# Exploring a minibinder for an IS200/IS605 family transposase

The starting design is an 84-residue minibinder that lays its first strand alongside a strand of the target, an IS200/IS605 family transposase from Bacillaceae. Backbone hydrogen bonds join the strands, and the binder's first helix rests beside them. All structures and outcomes here are computed predictions, not measurements.

Target sequence: MSEYNRNRHARYKLTYHLVVVTKYRKKCISQNMMKRLKEITDSLFEKWNCQVIEMNGEEDHIHILFDAPPQINLVNTINSYKTVTSRYIRKEFSQELSRFYWKPYF

Starting binder: MSEEERRKSSRIFSLAYQIAKLDPKIIFVVAVFVDGPGAEGIFAVVRSDGKVYSVSFKNTLEGAVEALEKVLEEFKKEKEAASQ

Predicted complex (target, then binder):
């Protein structure tokens, strides 16, 4: 049985202003990494039924404006986002990242 | 979004980033707006050790800006005190 609020036909959505920073705030995000991050973000957020409105960033952070359904767990979802993006980026850009991290961080 | 709303949204991202810069253990910060009357927004600061700091704010762009400015000043004071 689906979850209901007091008005069971009402939809809720949450709008998020998210800022995610690189580990130790290293200025390691290249333009190619950013392009790849955008692709991964779009794929993950589609899977989570989230709508990305805007995504931008600098060398040491990204920010994402998005809508999400109310059933997502905020902290767990964003931690999963960091884990998945870190894994792809470290695998695909390992040479570039080795200049910034002595362990496989991101 | 109107131009004014886009400007306030940009301000929120700027403030959130400034808060994140104050503590190297912060891994992300997020302001959450809830669609609906009477709702409050939530601002959360999440650290790598799993600790979460959160405050509620009036669920408008203006309310978020005011809340984040306040959080930023409080975190700056704490950082300055720790360096004394």
């Amino acid at each position: 049985m689906s979850e209901y609020n007091r008005n069971r036909h009402a939809r809720y959505k949450l709008t998020y202003h998210l800022v995610v920073v690189t580990k130790y705030r290293k200025k390691c995000i290249s333009q190619n990494m950013m392009k790849r991050l955008k692709e991964i973000t779009d794929s993950l957020f589609e899977k989570w039924n989230c709508q990305v409105i805007e995504m931008n960033g600098e060398e040491d952070h990204i920010h994402i404006l998005f809508d999400a359904p109310p059933q997502i767990n905020l902290v767990n979802t964003i931690n999963s986002y960091k884990t998945v993006t870190s894994r792809y980026i470290r695998k695909e850009f390992s040479q570039e990242l080795s200049r910034f991290y002595w362990k496989p961080y991101f | 979004m109107s131009e004014e709303e886009r400007r306030k949204s940009s301000r929120i991202f700027s403030l959130a980033y400034q808060i994140a810069k104050l503590d190297p253990k912060i891994i992300f910060v997020v302001a959450v707006f809830v669609d609906g009357p009477g709702a409050e927004g939530i601002f959360a600061v999440v650290r790598s050790d799993g600790k979460v700091y959160s405050v509620s704010f009036k669920n408008t762009l203006e309310g978020a800006v005011e809340a984040l400015e306040k959080v930023l000043e409080e975190f700056k004071k704490e950082k300055e005190a720790a360096s004394q």

Each step makes substitutions in the running best, initially this binder. Target residues are always identified as such.

## Serine 9 to leucine, serine 14 to aspartate, aspartate 35 to tyrosine

Would you expect these substitutions to leave the target bound more firmly? No, far less firmly, the prediction says. Ser9 originally hydrogen-bonds to target His17, Asp35 pairs with target Lys13, and Ser14 has no steady partner. The variant finds no reliable placement, and no single substitution can be blamed.

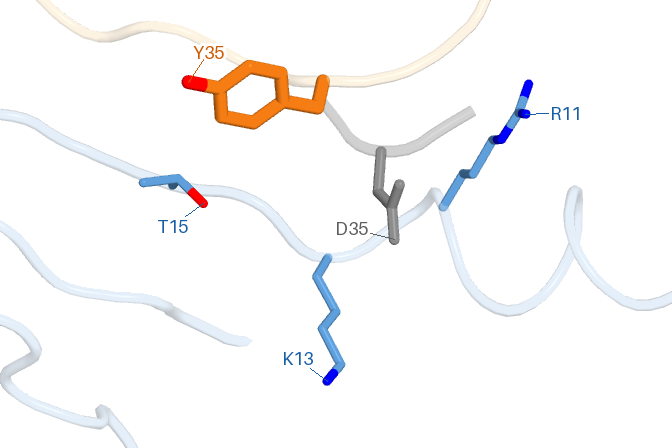
Aspartate 35 (gray) to tyrosine (orange), with target Arg11, Lys13 and Thr15 (blue). In every panel, a dashed line is a polar contact in that particular model; only those that persist from model to model count as bonds in the text.

## Leucine 22 to glycine, alanine 31 to proline

Where does this variant land relative to the running best? Far below it in predicted binding, with no dependable pose. Leu22 only grazes target Arg25, but Ala31 pairs backbones with target His17. Proline lacks an amide hydrogen, so it plausibly disrupts that pairing.

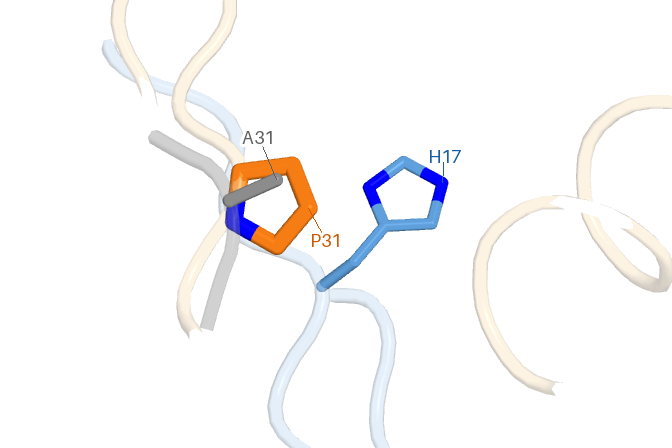
Alanine 31 to proline, with target His17.

## Tyrosine 17 to arginine, valine 32 to lysine, leucine 61 to glycine

How do these substitutions change predicted affinity? They lower it. Arg17 keeps target His61 but loses target Val19 and Asp60, while Lys32 keeps target Tyr16 but loses target Leu14 and Leu74. Reduced hydrophobic packing may be responsible, and Gly61 could loosen the binder's second helix.

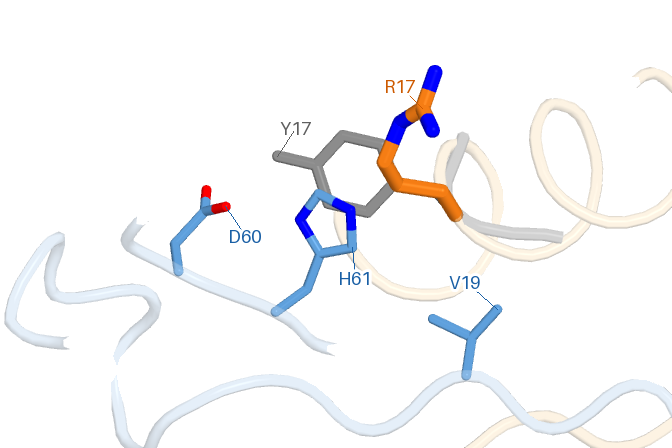
Tyrosine 17 to arginine, with target Val19, Asp60 and His61.

## Phenylalanine 13 to methionine, aspartate 23 to leucine

Is this pair likely to reinforce the interaction? No, it is predicted to undermine it severely, leaving the placement uncertain. Phe13 sits against target His17, His63, Ile64 and Leu65, whereas Asp23 merely brushes target Arg25. Flexible methionine may replace a flat ring poorly.

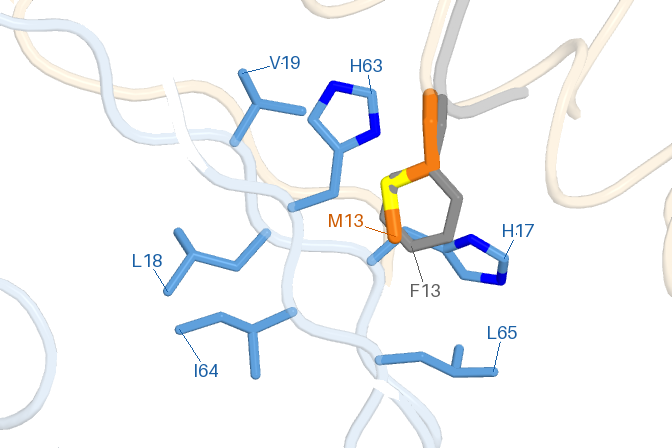
Phenylalanine 13 to methionine, with target His17, His63, Ile64 and Leu65.

## Tyrosine 17 to glutamine, alanine 20 to glutamine

Suppose both were present: would this become a poorer binder? Yes, a far poorer one in prediction, with no settled pose. Gone is the ring that meets target Val19, Asp60 and His61. Glutamine might also fit badly where Ala20's backbone bonds to target Arg25.

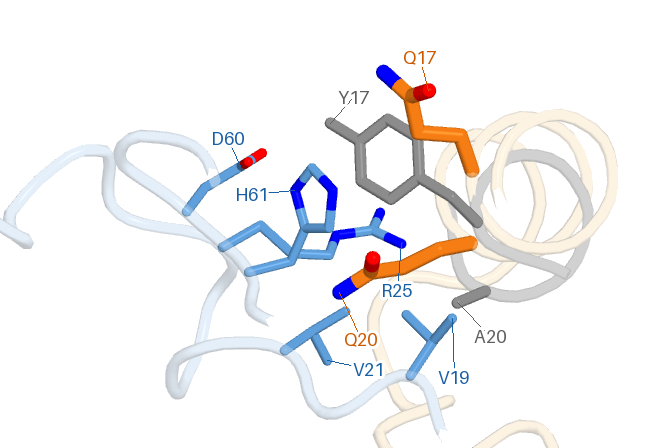
Tyrosine 17 and alanine 20 to glutamine, overlaid on the earlier pose, with target Val19, Arg25, Asp60 and His61.

## Tyrosine 17 to tryptophan, isoleucine 27 to threonine

How would you rate this pair for binding? Beneficial, by prediction, and both are carried forward. Trp17 gives up tyrosine's hydrogen bond to target Asp60 but extends its packing to target Val21 and Arg25, suggesting that a broader ring suits this patch. Thr27 keeps the backbone bond to target Val21 while losing contact with target Lys82.

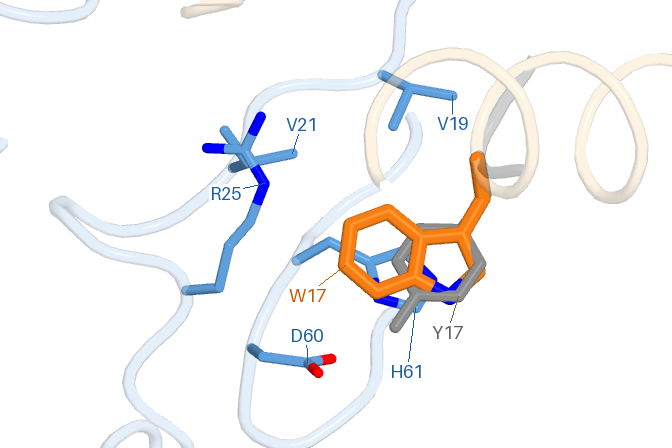
Tyrosine 17 to tryptophan, with target Val19, Val21, Arg25, Asp60 and His61.

## Alanine 16 to methionine, lysine 21 to arginine

Do you think the target is now held more firmly? No, about as firmly in the model, so the running best stands. Met16 reaches beyond target Val19 to target His17 and Leu18, while Arg21, like lysine, skims target Arg25. Losing Arg6's salt bridge to target Glu54 may offset the added packing.

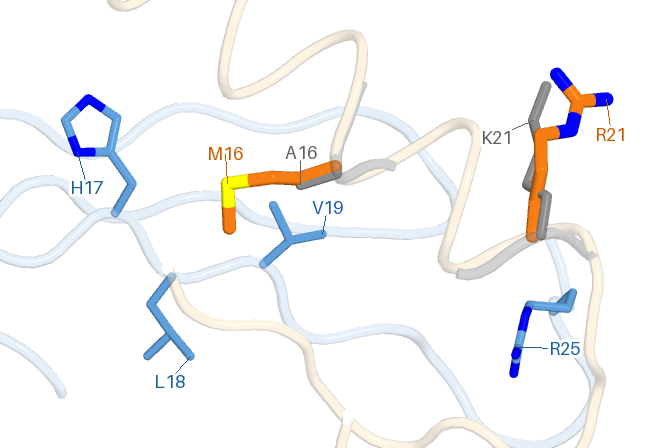
Alanine 16 to methionine and lysine 21 to arginine, with target His17, Leu18, Val19 and Arg25.

## Phenylalanine 13 to asparagine, valine 34 to tryptophan

Where does this variant stand against the running best? Far below it, as computed. Asn13 retains only target His63 from phenylalanine's broad patch, and Thr27's backbone bond to target Val21 disappears. These losses seem to outweigh Trp34's added contact with target Tyr12.

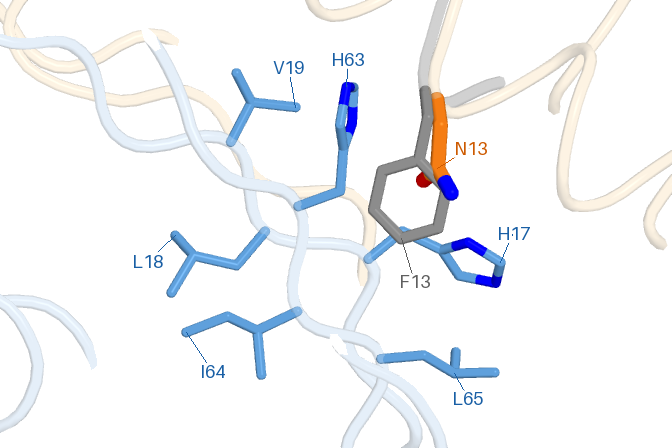
Phenylalanine 13 to asparagine, with target His17, Val19, His63, Ile64 and Leu65.

## Alanine 20 to glutamine, valine 30 to aspartate

What happens to affinity here? It is predicted to fall sharply, and no convincing complex forms. Val30 nestles among target Tyr16, Leu18 and Leu74, where burying a charge is probably costly. Gln20, at the backbone link to target Arg25, may contribute too.

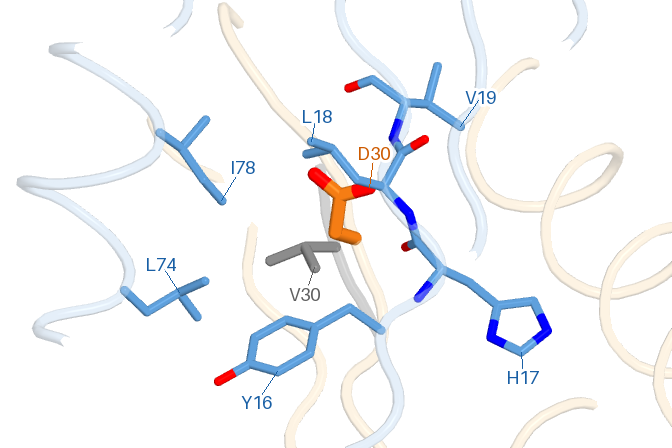
Valine 30 to aspartate, overlaid on the earlier pose, with target Tyr16, Leu18 and Leu74.

## Glutamate 5 to lysine, aspartate 23 to tryptophan, valine 29 to alanine

Is the interaction likely to be strengthened by this trio? No, the modelled interaction is greatly weakened and its geometry unclear. Beforehand, Glu5 has no steady partner, Asp23 makes a backbone bond to target Arg25, and Val29 lies against target Val19. Alanine may leave a gap there, though the effects cannot be separated.

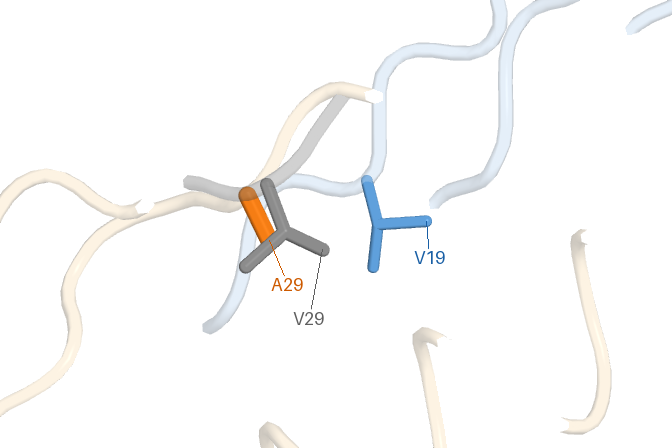
Valine 29 to alanine, with target Val19.

## Alanine 16 to arginine, valine 34 to threonine

With these in place, would the binder be poorer? Yes, it is predicted to be much poorer, without a trustworthy pose. Ala16 and Val34 touch target Val19 and Leu14 respectively, greasy partners that presumably offer little to charged or polar groups.

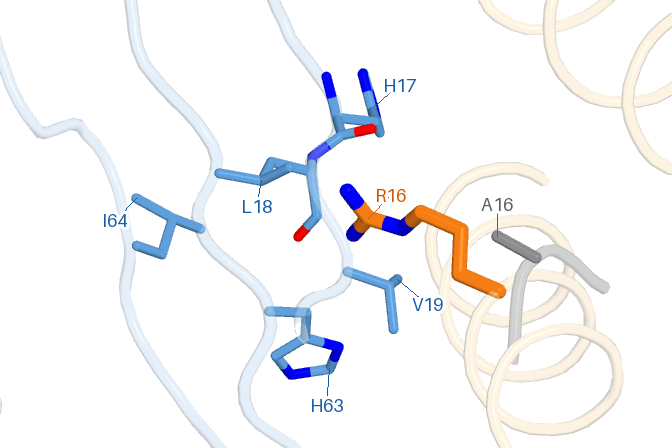
Alanine 16 to arginine, overlaid on the earlier pose, with target His17, Val19 and His63.

## Phenylalanine 28 to tyrosine, valine 29 to leucine, phenylalanine 33 to leucine

How does this set rate as a modification? Beneficial to predicted binding, and all three join the running best. Tyr28 keeps target Leu18, Val20 and Ile78 but releases target Val75 and Lys82. Leu29 still meets target Val19. Leu33 sheds the packing against target Thr15 and His17, keeping its backbone bond. These contacts do not explain the gain.

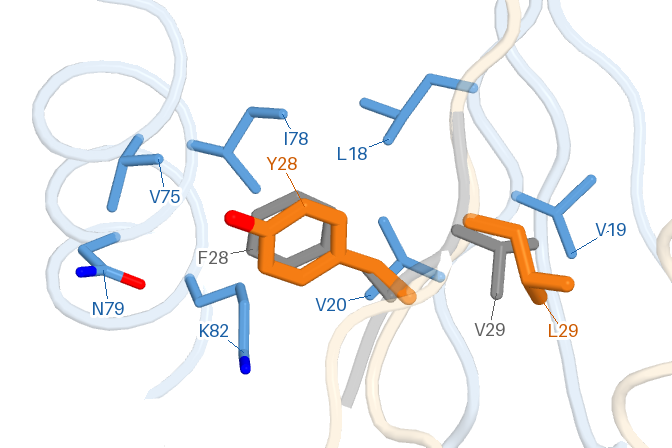
Phenylalanine 28 to tyrosine and valine 29 to leucine, with target Leu18, Val19, Val20 and Ile78.

## Methionine 1 to alanine, leucine 29 to lysine

Would you guess that this pair tightens the hold on the target? No, the predicted hold is far looser, with no clear docking position. Met1 touches target Leu65 and Leu29 covers target Val19, so trimming one and charging the other probably sacrifices hydrophobic contact.

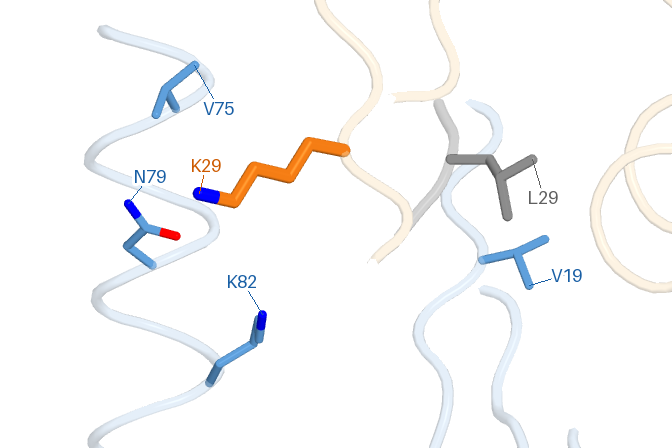
Leucine 29 to lysine, overlaid on the earlier pose, with target Val19, Val75, Asn79 and Lys82.

## Valine 34 to tyrosine, aspartate 35 to serine

Where would you place this variant beside the running best? On par in prediction, so neither substitution is kept. Tyr34 touches target Tyr12 as well as target Leu14. Ser35 preserves the backbone pairing with target Lys13 and trades packing for another hydrogen bond, suggesting some tolerance at the strand's end.

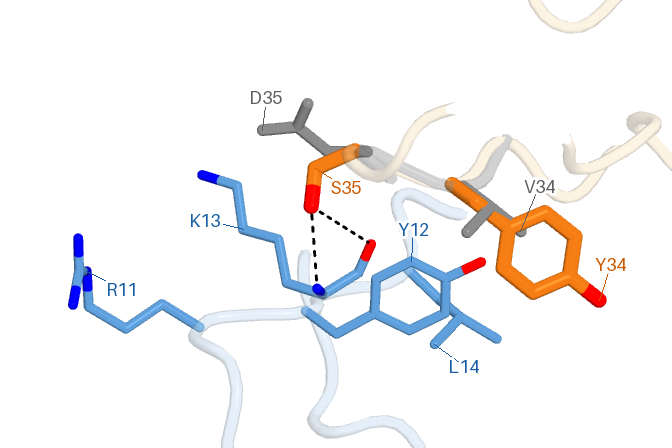
Valine 34 to tyrosine and aspartate 35 to serine, with target Tyr12, Lys13 and Leu14.

## Tryptophan 17 to tyrosine, tyrosine 28 to tryptophan, leucine 33 to asparagine

How does affinity respond to these three? It is expected to drop. Tyr17 and Trp28 gain hydrogen bonds to target Asp60 and Asn79 respectively, and Asn33 adds packing against target Thr15. However, Ala16 and Leu29 stop packing against target Val19, and Ile26 loses its backbone bond to target Arg25, which may matter more.

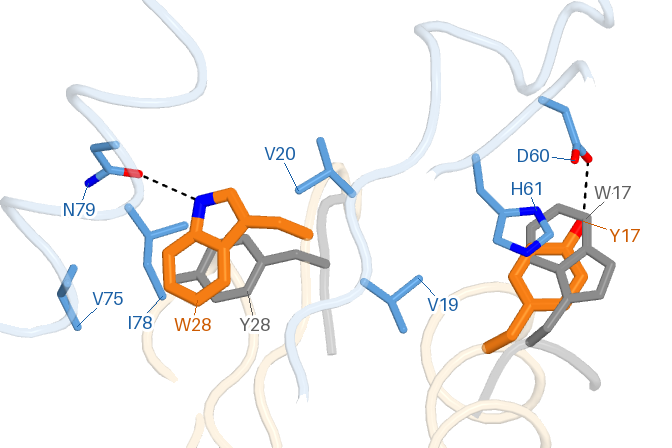
Tryptophan 17 to tyrosine and tyrosine 28 to tryptophan, with target Val19, Asp60, His61, Ile78 and Asn79.

## Phenylalanine 13 to glutamate, alanine 20 to isoleucine

Are these substitutions likely to bolster the interaction? No, they badly undermine it in the model. Glu13, like asparagine earlier, holds only target His63, and Ser9 loses its bond to target His17. Ile20's new packing against target Val19 and Val21 apparently cannot compensate.

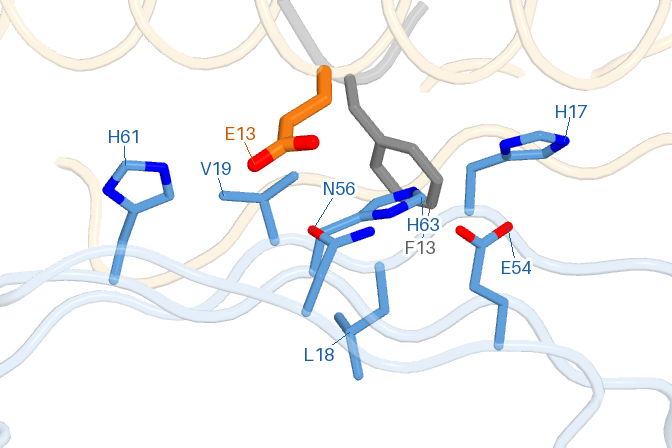
Phenylalanine 13 to glutamate, with target His17, Val19, Glu54 and His63.

## Valine 32 to arginine, glycine 36 to lysine

Suppose the binder carried both: would it bind more poorly? No, it is predicted to bind better, and both are kept. Arg32 preserves valine's contacts with target Leu14 and Tyr16, perhaps through its hydrocarbon stem. Lys36 rests against target Tyr12, which glycine hardly reaches. Either substitution could supply the gain.

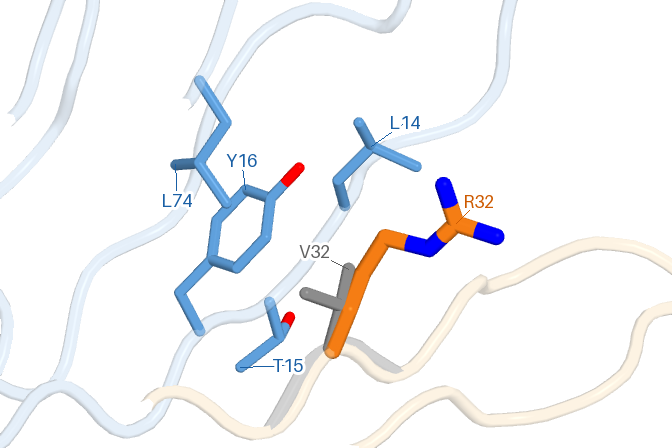
Valine 32 to arginine, with target Leu14, Thr15, Tyr16 and Leu74.

## The resulting design and what the target wants

The overall best, predicted to bind far better than the start, carries Trp17, Thr27, Tyr28, Leu29, Arg32, Leu33 and Lys36.

Final binder: MSEEERRKSSRIFSLAWQIAKLDPKITYLVARLVDKPGAEGIFAVVRSDGKVYSVSFKNTLEGAVEALEKVLEEFKKEKEAASQ

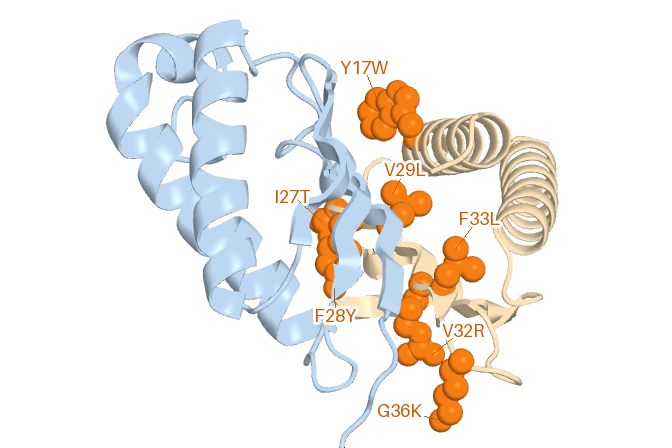
The final complex, with the target pale blue, the binder pale orange and substituted side chains as orange spheres.

The predictions favor a binder whose backbone pairs with the target strand at positions 27, 29, 31, 33 and 35. Along that stretch, they favor an aromatic ring at 28 and aliphatic side chains at 29 and 30, with room for long basic residues at 32 and 36. On the helix, they favor phenylalanine at 13 against target His17 and His63, a nonpolar residue at 16, and a broad aromatic at 17 beside target Asp60 and His61.

Because the substitutions come in groups, these preferences remain inferences. The predictions argue against proline within the strand, replacing the rings at 13 or 17 with flexible polar side chains, and placing charge at 16, 29 or 30.